Interviewer: The starting design is a 71-residue minibinder: GEEDEQMRAAVRVVIRSMVDDPAEQAAMMREFEELLAEEEAELGGDPRFSRPALGDRALQRLLFRFRRRQQ

Its target is acryloyl-CoA reductase (NADH) from Thermodesulfobacteriota, possibly a single domain of it: MTNLVGKEGHGFYQLMDFFNKTRNHVAAQGVGVAQGALELAVSHVKKRKAFGGSLSRFQGIQFIIAEMATRIEAARSMYWRAAYSVDKGKPDPALISMAKWNAGDTAVYVTNQALQLHGGYGYIAEYDIQRFYRDAKIVEIYEGSKEVEKAIIASELLKR

Modelled complex:
């Protein structure tokens, strides 16, 4: 870390830059895991038959898929905006924290729902979705406590 | 458009978090574009897969390949 020579103000900027890049990487992983889980869930409910037709015809399953897709869209949009602020040299710390927190929650939510959609009908496909769920939990753990993200968001909003 | 620029900005930021060497960063960005083109060729126009979702898929493939190369 040779760029830490001016350790006063310059060290702080380098540390903040590192945090901003790391959070976006974790957010990208969370959203990617969630997207993969949604795709497996959609494929499963379209192919799986029960009660005279595919699972995809039941409104309850349709609503679950819709919620999964909606959360992924929101999480992706937020982390793309957060990353864009970093890429343009104007990082938005509140947005970055929101994006990281939301991506982690979305990954866990979507993979859990995908697992439930598979688990009620059991199979080899459940093994694949189990791996996505473990990956989502790992992302959440590496991101640290949600309380830290909430504190950062609140600090940015309240200092104005 | 703006959505594509935000996507590519996100990919650049993710790549920079993994490697410091600009030549490697550029190579990884080219690899992302190739993977995205593959996703678009296979799934483009399919209403089940939005263009942002194809971006997610391409990026996840890139990250998977990177992790394997580090092992």
């Amino acid at each position: 870390m040779t760029n830490l020579v001016g350790k006063e103000g310059h060290g702080f900027y380098q540390l903040m830059d590192f945090f901003n890049k790391t959070r976006n990487h974790v957010a990208a992983q969370g959203v990617g895991v969630a997207q993969g889980a949604l795709e497996l869930a959609v494929s499963h409910v379209k192919k799986r038959k029960a009660f005279g037709g595919s699972l995809s015809r039941f409104q309850g399953i349709q609503f679950i898929i819709a919620e999964m897709a909606t959360r992924i869209e929101a999480a992706r949009s937020m982390y793309w905006r957060a990353a864009y602020s970093v890429d343009k040299g104007k990082p938005d710390p509140a947005l970055i924290s929101m994006a990281k927190w939301n991506a982690g929650d979305t990954a866990v939510y979507v993979t859990n729902q995908a697992l439930q959609l598979h688990g009620g009908y059991g199979y080899i496909a459940e093994y694949d979705i189990q791996r996505f769920y473990r990956d989502a939990k790992i992302v959440e753990i590496y991101e640290g406590s949600k309380e830290v993200e909430k504190a950062i968001i609140a600090s940015e909003l309240l200092k104005r | 458009g703006e959505e594509d620029e935000q996507m590519r900005a996100a990919v650049r930021v993710v790549i920079r978090s993994m490697v410091d060497d600009p030549a490697e960063q550029a190579a990884m960005m080219r690899e992302f574009e190739e993977l995205l083109a593959e996703e678009e060729a296979e799934l483009g126009g399919d209403p089940r897969f939005s263009r942002p979702a194809l971006g997610d898929r391409a990026l996840q493939r890139l990250l998977f390949r990177f992790r394997r190369r580090q092992q």

How do they sit together?

Designer: Every structure and outcome here is computed, not measured. Binder helix 1 lies along the target's W80, Y84 and D87 and reaches H25. Helix 3 crosses the target's R76, W80, G32, Q35 and E39, and the loop before it also meets E39.

Interviewer: Binder P52 rests against target R76 and W80. Does P52→W strengthen or weaken the complex?

Designer: It is predicted to weaken it greatly, leaving no reliable binding pose. An indole ring probably cannot fit against those two large side chains. The start remains our working design.

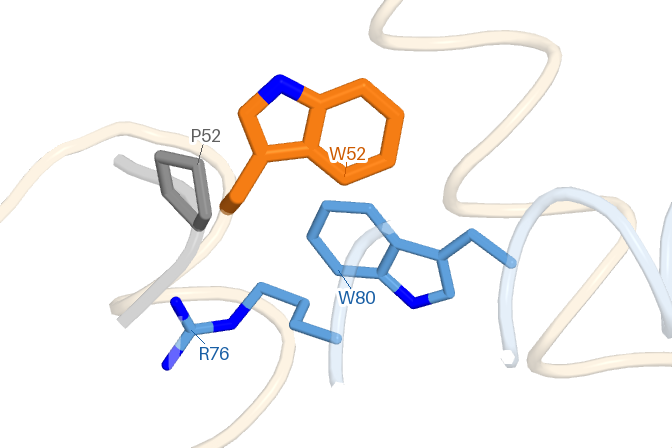
P52→W beside target R76 and W80, with the old side chain gray, the new one orange and target residues blue. Throughout, dashed lines are the polar contacts of just the one model drawn; only those that persist from model to model count as bonds in the text.

Interviewer: Binder Q6 lies against target W80 and Y84, while L63 grazes target H25 and Q29. What do Q6→D and L63→Q do to complex formation?

Designer: It is predicted to be strongly disfavoured, and the binder cannot be placed with confidence. A short, charged aspartate may suit the aromatic surface poorly, though either swap could be responsible.

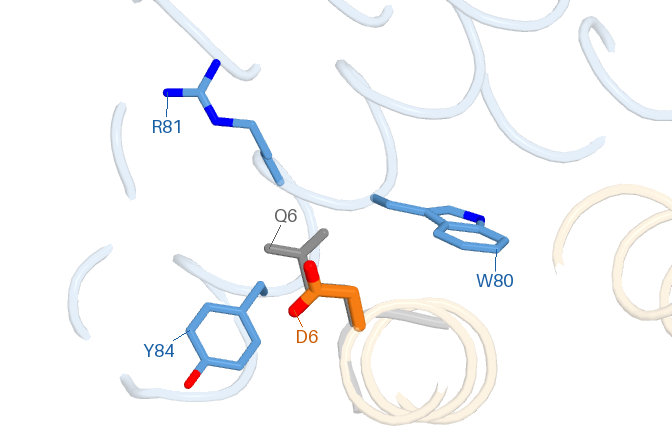
Q6→D near target W80 and Y84, with the variant laid onto the earlier pose.

Interviewer: Binder A9 touches target Y84 and D87, and binder R16 forms a salt bridge with D87. Would A9→G with R16→F tighten or loosen the grip?

Designer: Loosen it, by prediction. G9 only brushes D87, F16 finds no steady partner, and binder A53 and D56 stop packing against target Q35. Glycine may cost both packing and helix stability, but its effect isn't isolated.

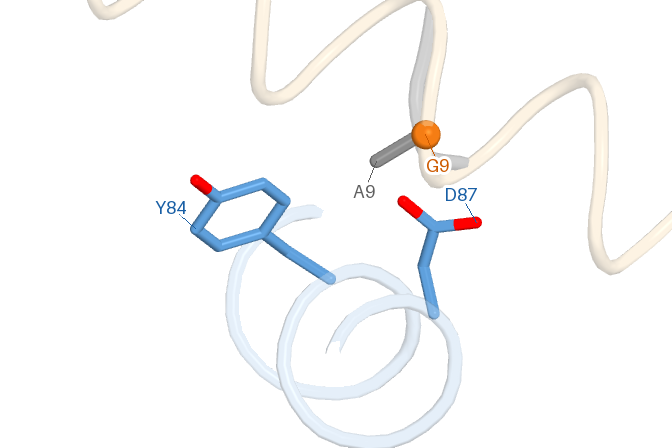
A9→G beside target Y84 and D87.

Interviewer: True or false: R16→A alone, giving up that bridge to target D87, makes a weaker binder.

Designer: False, it is predicted to bind more strongly. A16 now sits against target K21. Alanine favours a helix, and removing a positive charge near that lysine may be worth more than the bridge. This variant becomes the working design.

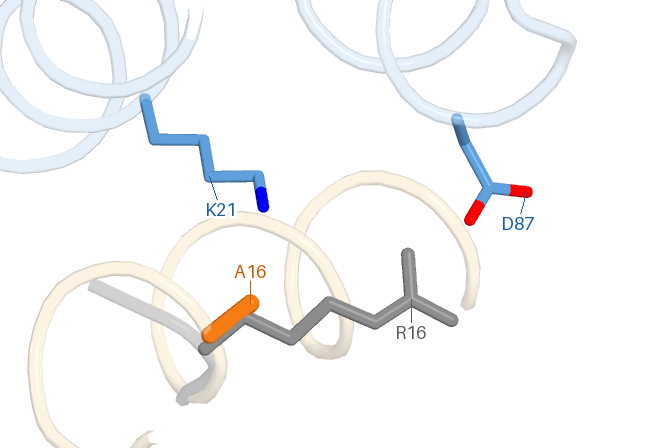
R16→A with target K21 and D87.

Interviewer: Binder M18 leans on target H25, and R57 both packs and pairs its charge with target E39. Do M18→Y and R57→F strengthen or weaken the complex?

Designer: They weaken it sharply in the prediction, and no dependable pose emerges. Phenylalanine cannot replace the salt bridge, and tyrosine may fit less easily than flexible methionine. Neither is kept.

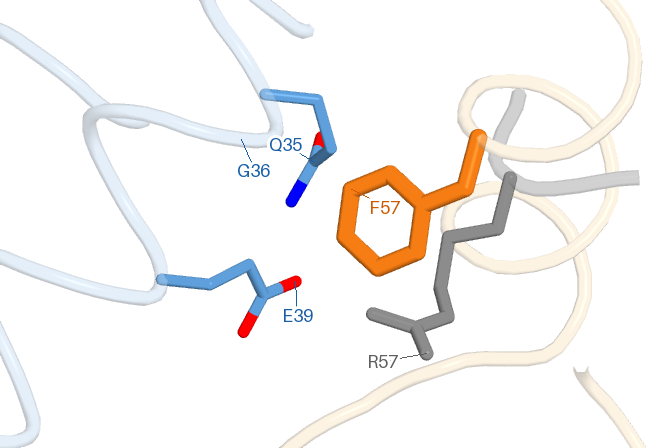
R57→F near target Q35 and E39.

Interviewer: Binder D4, L43 and F66 have no lasting contact with the target. What is the forecast for D4→E, L43→A and F66→H?

Designer: Complex formation is predicted to be about unaffected. The new residues make no steady contact either, which probably explains it. The working design stays as it is.

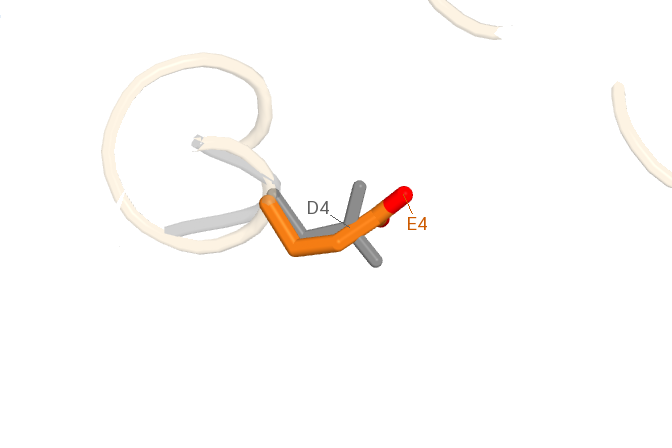
D4→E, with no target residue close enough to draw.

Interviewer: Binder P52 meets target R76 and W80, D56 touches target Q35 and bridges to R76, and Q60 lies on target G32 while hydrogen-bonding to the A28 backbone. Would P52→R, D56→F and Q60→E tighten or loosen the grip?

Designer: The expected grip is far looser, with no trustworthy pose. Together they put a positive charge beside R76 and remove its acidic partner, which is a plausible cause. Crowding or the new charge at 60 could also contribute.

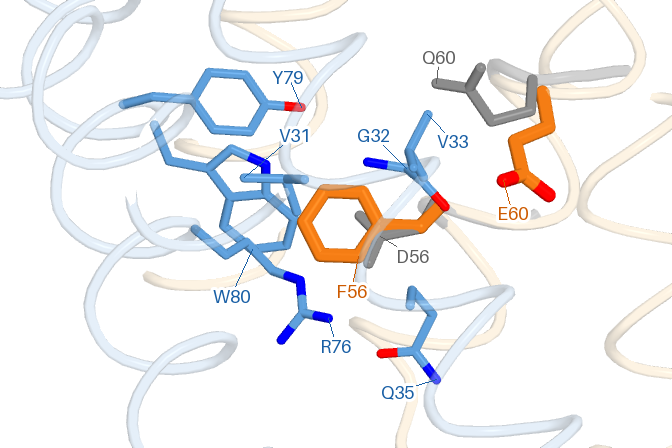
Q60→E and D56→F near target G32, Q35 and R76, overlaid on the earlier pose.

Interviewer: Binder E5 touches target Y84 and pairs with K88, Q6 contacts target W80 and Y84, and M7 also meets W80. True or false: E5→D, Q6→E and M7→A weaken binding.

Designer: True, predicted binding is much weaker and the binder's placement is uncertain. Trimming methionine and putting an acid at 6 may leave W80 poorly covered, though the three effects can't be separated.

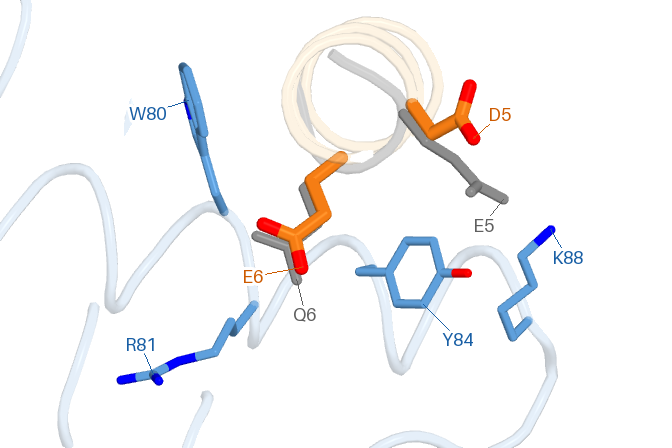
Q6→E and E5→D near target W80, Y84 and K88.

Interviewer: Binder E3 contacts target W80, A53 sits against target Q35, and L59 skims target A28 and Y79. Do E3→K, A53→L and L59→D strengthen or weaken the complex?

Designer: The modelled complex is far weaker, with no clear pose to inspect. Leucine might be too large at 53, or aspartate at 59 might bring charge into a sheltered, nonpolar spot.

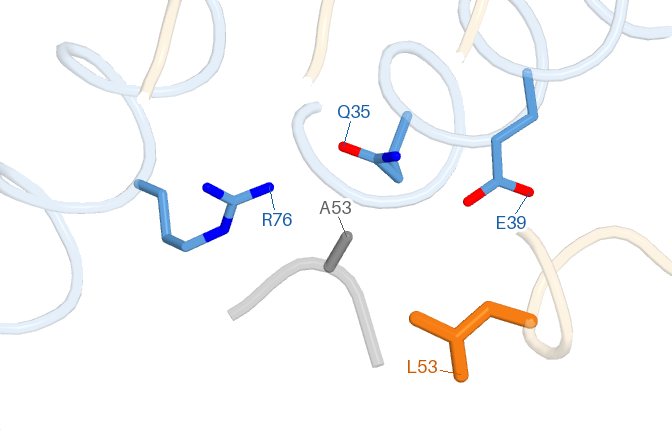
A53→L near target Q35, E39 and R76, superimposed on the earlier pose.

Interviewer: Binder P52 still rests on target R76 and W80, and L63 just reaches target H25. Predict the effect of P52→A with L63→I on complex formation.

Designer: It is predicted to be favoured, and both swaps join the working design. A52 keeps both contacts and I63 brushes target H25 and Q29. Binder E5 and Q6 slip off target Y84, and E5 nears the like-charged D87, so the contacts don't explain the gain.

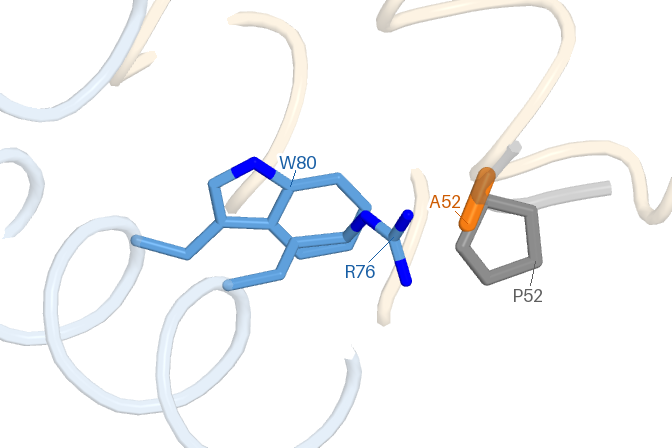
P52→A against target R76 and W80.

Interviewer: Binder E5 now sits near target D87 and bridges to K88, while I63 and R67 lightly touch target H25 and Q29. Would E5→W, I63→T and R67→Q tighten or loosen the grip?

Designer: Loosen it, the prediction says. W5 packs against target Y84, but the bridge is gone, T63 grazes only H25, and Q67 only Q29. Binder Q60 also loses its hydrogen bond to target A28. The aromatic contact apparently doesn't repay those losses.

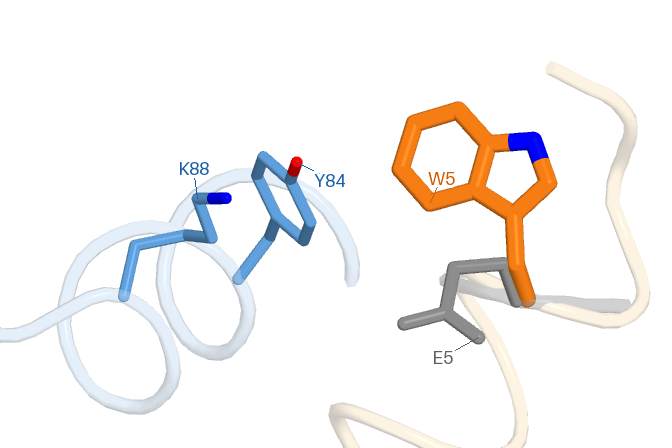
E5→W beside target Y84 and K88.

Interviewer: Binder D4 has no steady partner, F49 lies on target E39, and A52 on target R76 and W80. True or false: D4→E, F49→Y and A52→L make a weaker binder.

Designer: True, far weaker by prediction, without a credible pose. D4→E appears earlier in a neutral variant, so suspicion falls on the others. Crowding by leucine would agree with the result for tryptophan at 52, but tyrosine isn't cleared.

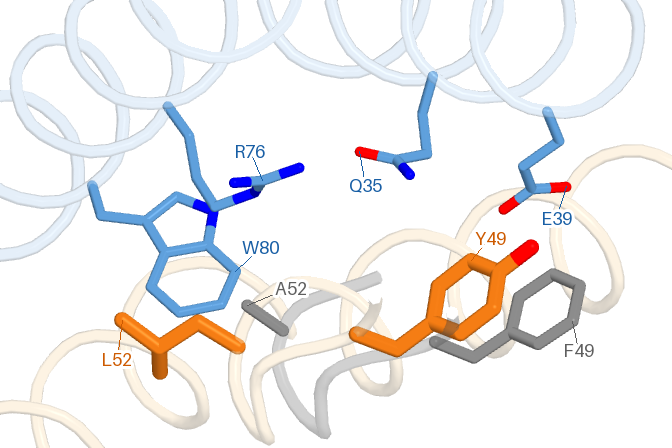
A52→L and F49→Y near target E39, R76 and W80.

Interviewer: Binder Q6 touches target W80, R48 is near the like-charged target K46, and Q60 meets target G32 and bonds to the A28 backbone. Do Q6→L, R48→V and Q60→M strengthen or weaken the complex?

Designer: They are predicted to strengthen it, and the working design takes all three. L6 covers target W80 and Y84. V48 nestles against target L38, E39 and V42, and its backbone hydrogen-bonds to Q35. M60 lies across target Q29 and G32. Binder R57 gains packing against E39, while E5 loses both its bridge to target K88 and its proximity to D87. Better nonpolar packing and less repulsion probably help, though no single swap can claim the gain.

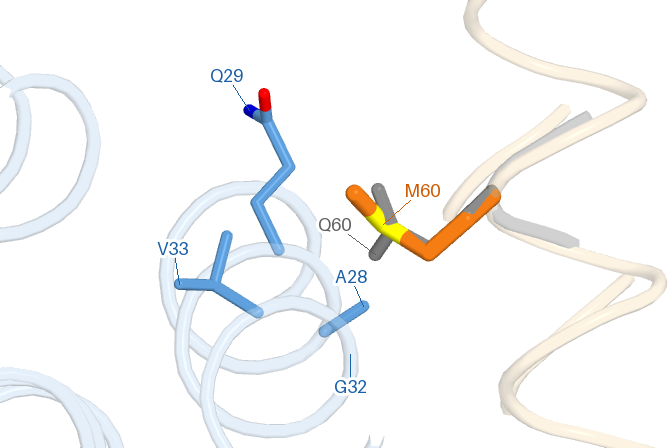
Q60→M among target A28, Q29, G32 and V33.

Interviewer: Binder A52 sits against target R76 and W80. What does A52→T alone do to complex formation?

Designer: It is predicted to be disfavoured, even though T52 keeps both contacts and adds a hydrogen bond to R76. Threonine's branched side chain may crowd the site or suit the helix less well, outweighing the bond.

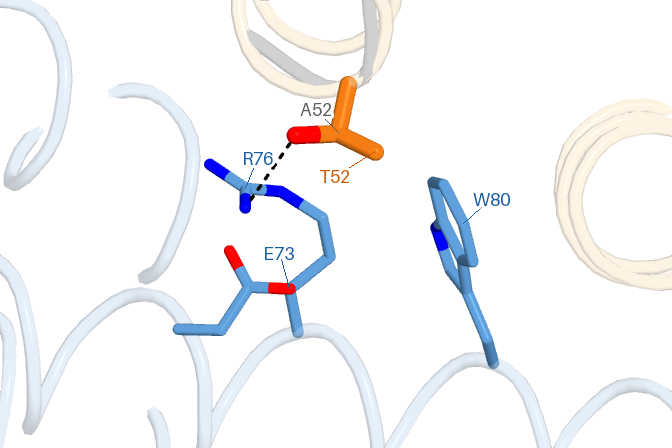
A52→T near target E73, R76 and W80.

Interviewer: Binder V13 nests among target K21, N24, A83, V86 and D87. R57 packs against and bridges to target E39, and I63 grazes target H25 and Q29. Would V13→Y, R57→N and I63→E tighten or loosen the grip?

Designer: Loosen it greatly, as modelled. Y13 loses K21 and D87, and binder A16 and S17 also leave K21. N57 offers E39 only a hydrogen bond. E63 packs and hydrogen-bonds with both H25 and Q29, yet that doesn't rescue the variant. Tyrosine may be levering helix 1 away, with the lost salt bridge adding to the cost.

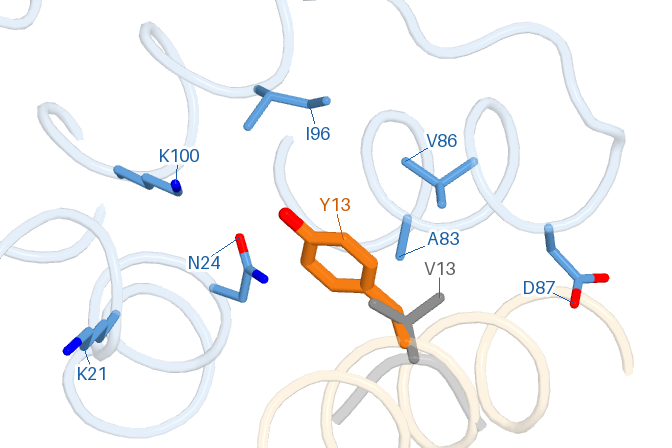
V13→Y among target K21, N24, A83, V86 and D87.

Interviewer: Binder A10 lies against target W80, and R12 pairs with target D87 near the positive K88. True or false: A10→F with R12→Y weakens binding.

Designer: True, computed binding falls steeply and no convincing pose remains. Phenylalanine may not fit where alanine meets W80, and tyrosine gives up the charge pair. Either could be enough.

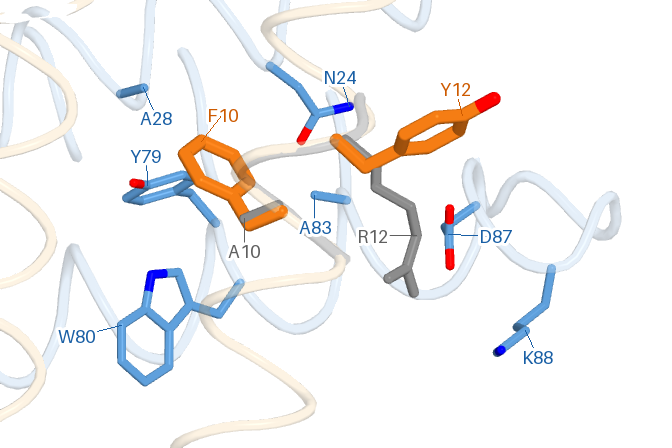
A10→F and R12→Y near target W80, D87 and K88, laid onto the earlier pose.

Interviewer: A52→G removes the binder methyl group that touches target R76 and W80. Does that strengthen or weaken the complex?

Designer: Neither, to judge by the prediction. G52 makes only faint contact with the pair, which suggests that avoiding bulk matters more here than the packing itself. The working design keeps alanine.

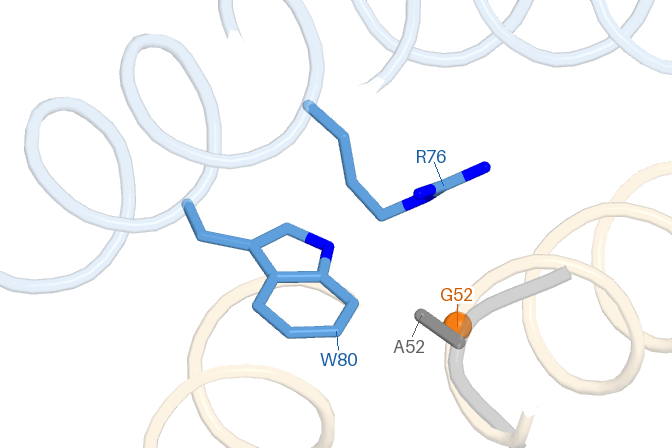
A52→G beside target R76 and W80.

Interviewer: In the binder's loop, F49 leans on target E39. What do you predict for F49→V?

Designer: Complex formation is expected to stay about the same. V49 still meets E39, although binder R57 stops packing against it. The aromatic ring seems dispensable, but with no gain, F49 stays.

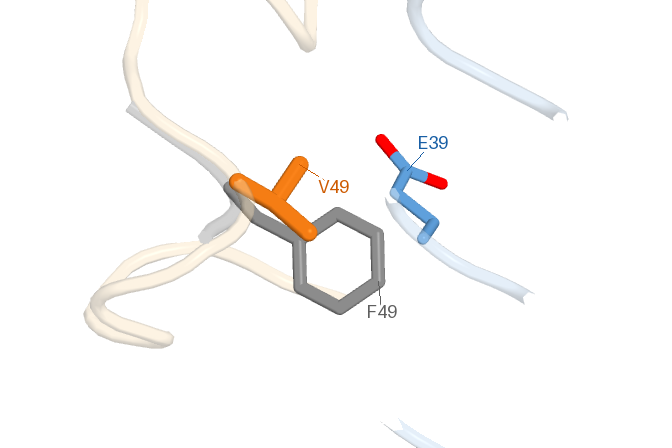
F49→V beside target E39.

Interviewer: With binder F49 on target E39 and A52 on target R76 and W80, would F49→E and A52→V tighten or loosen the grip?

Designer: The predicted grip loosens. E49 has no stable contact, and V52 keeps only R76. Binder V48 loses its hydrogen bond to target Q35 and its packing with E39 and V42. Repulsion between the glutamates may displace the loop, while valine may share threonine's difficulty at 52.

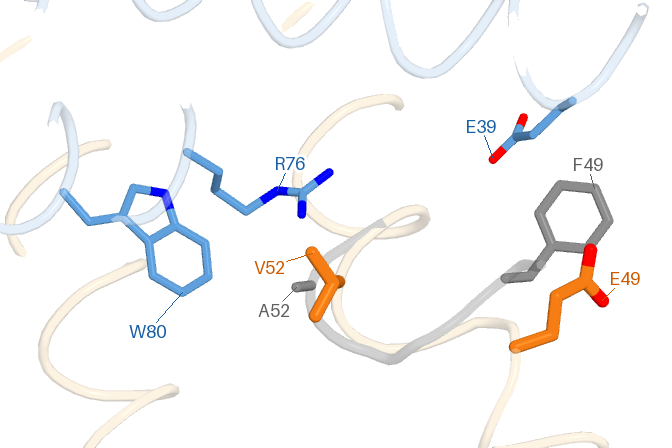
A52→V and F49→E near target E39, R76 and W80.

Interviewer: Which design comes out best overall?

Designer: The one carrying Q6→L, R16→A, R48→V, P52→A, Q60→M and L63→I. It is predicted to bind far better than the start, with a confidently modelled interface. Its sequence is: GEEDELMRAAVRVVIASMVDDPAEQAAMMREFEELLAEEEAELGGDPVFSRAALGDRALMRLIFRFRRRQQ

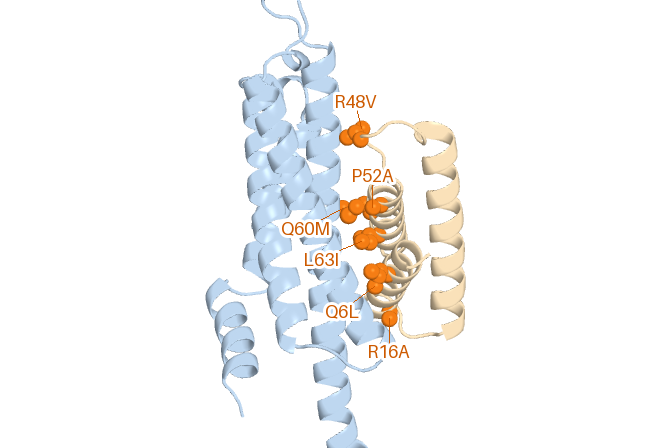
The whole final complex, with the target pale blue, the binder pale orange and side chains that differ from the start as orange spheres.

Interviewer: So what does this target want from a binder?

Designer: On helix 1, the predictions favour mostly nonpolar cover for target W80 and Y84, supplied by L6, M7 and the small A9 and A10. They favour a compact V13 among the target's N24, A83 and V86, and alanine over arginine at 16, beside target K21. In the loop, the best design puts valine at 48 against target L38 and V42, while 49 accepts phenylalanine or valine.

On helix 3, they favour alanine or glycine at 52, and the best design lays methionine at 60 over target G32. It also keeps salt bridges from binder R12, D56 and R57 to target D87, R76 and E39 respectively, though none of these is tested alone.

The clearest thing to avoid is a bulky or branched side chain at 52. Less certainly, since the swaps come in groups, the predictions also disfavour large rings at 10 and 13 and acids at 6, 49 and 59.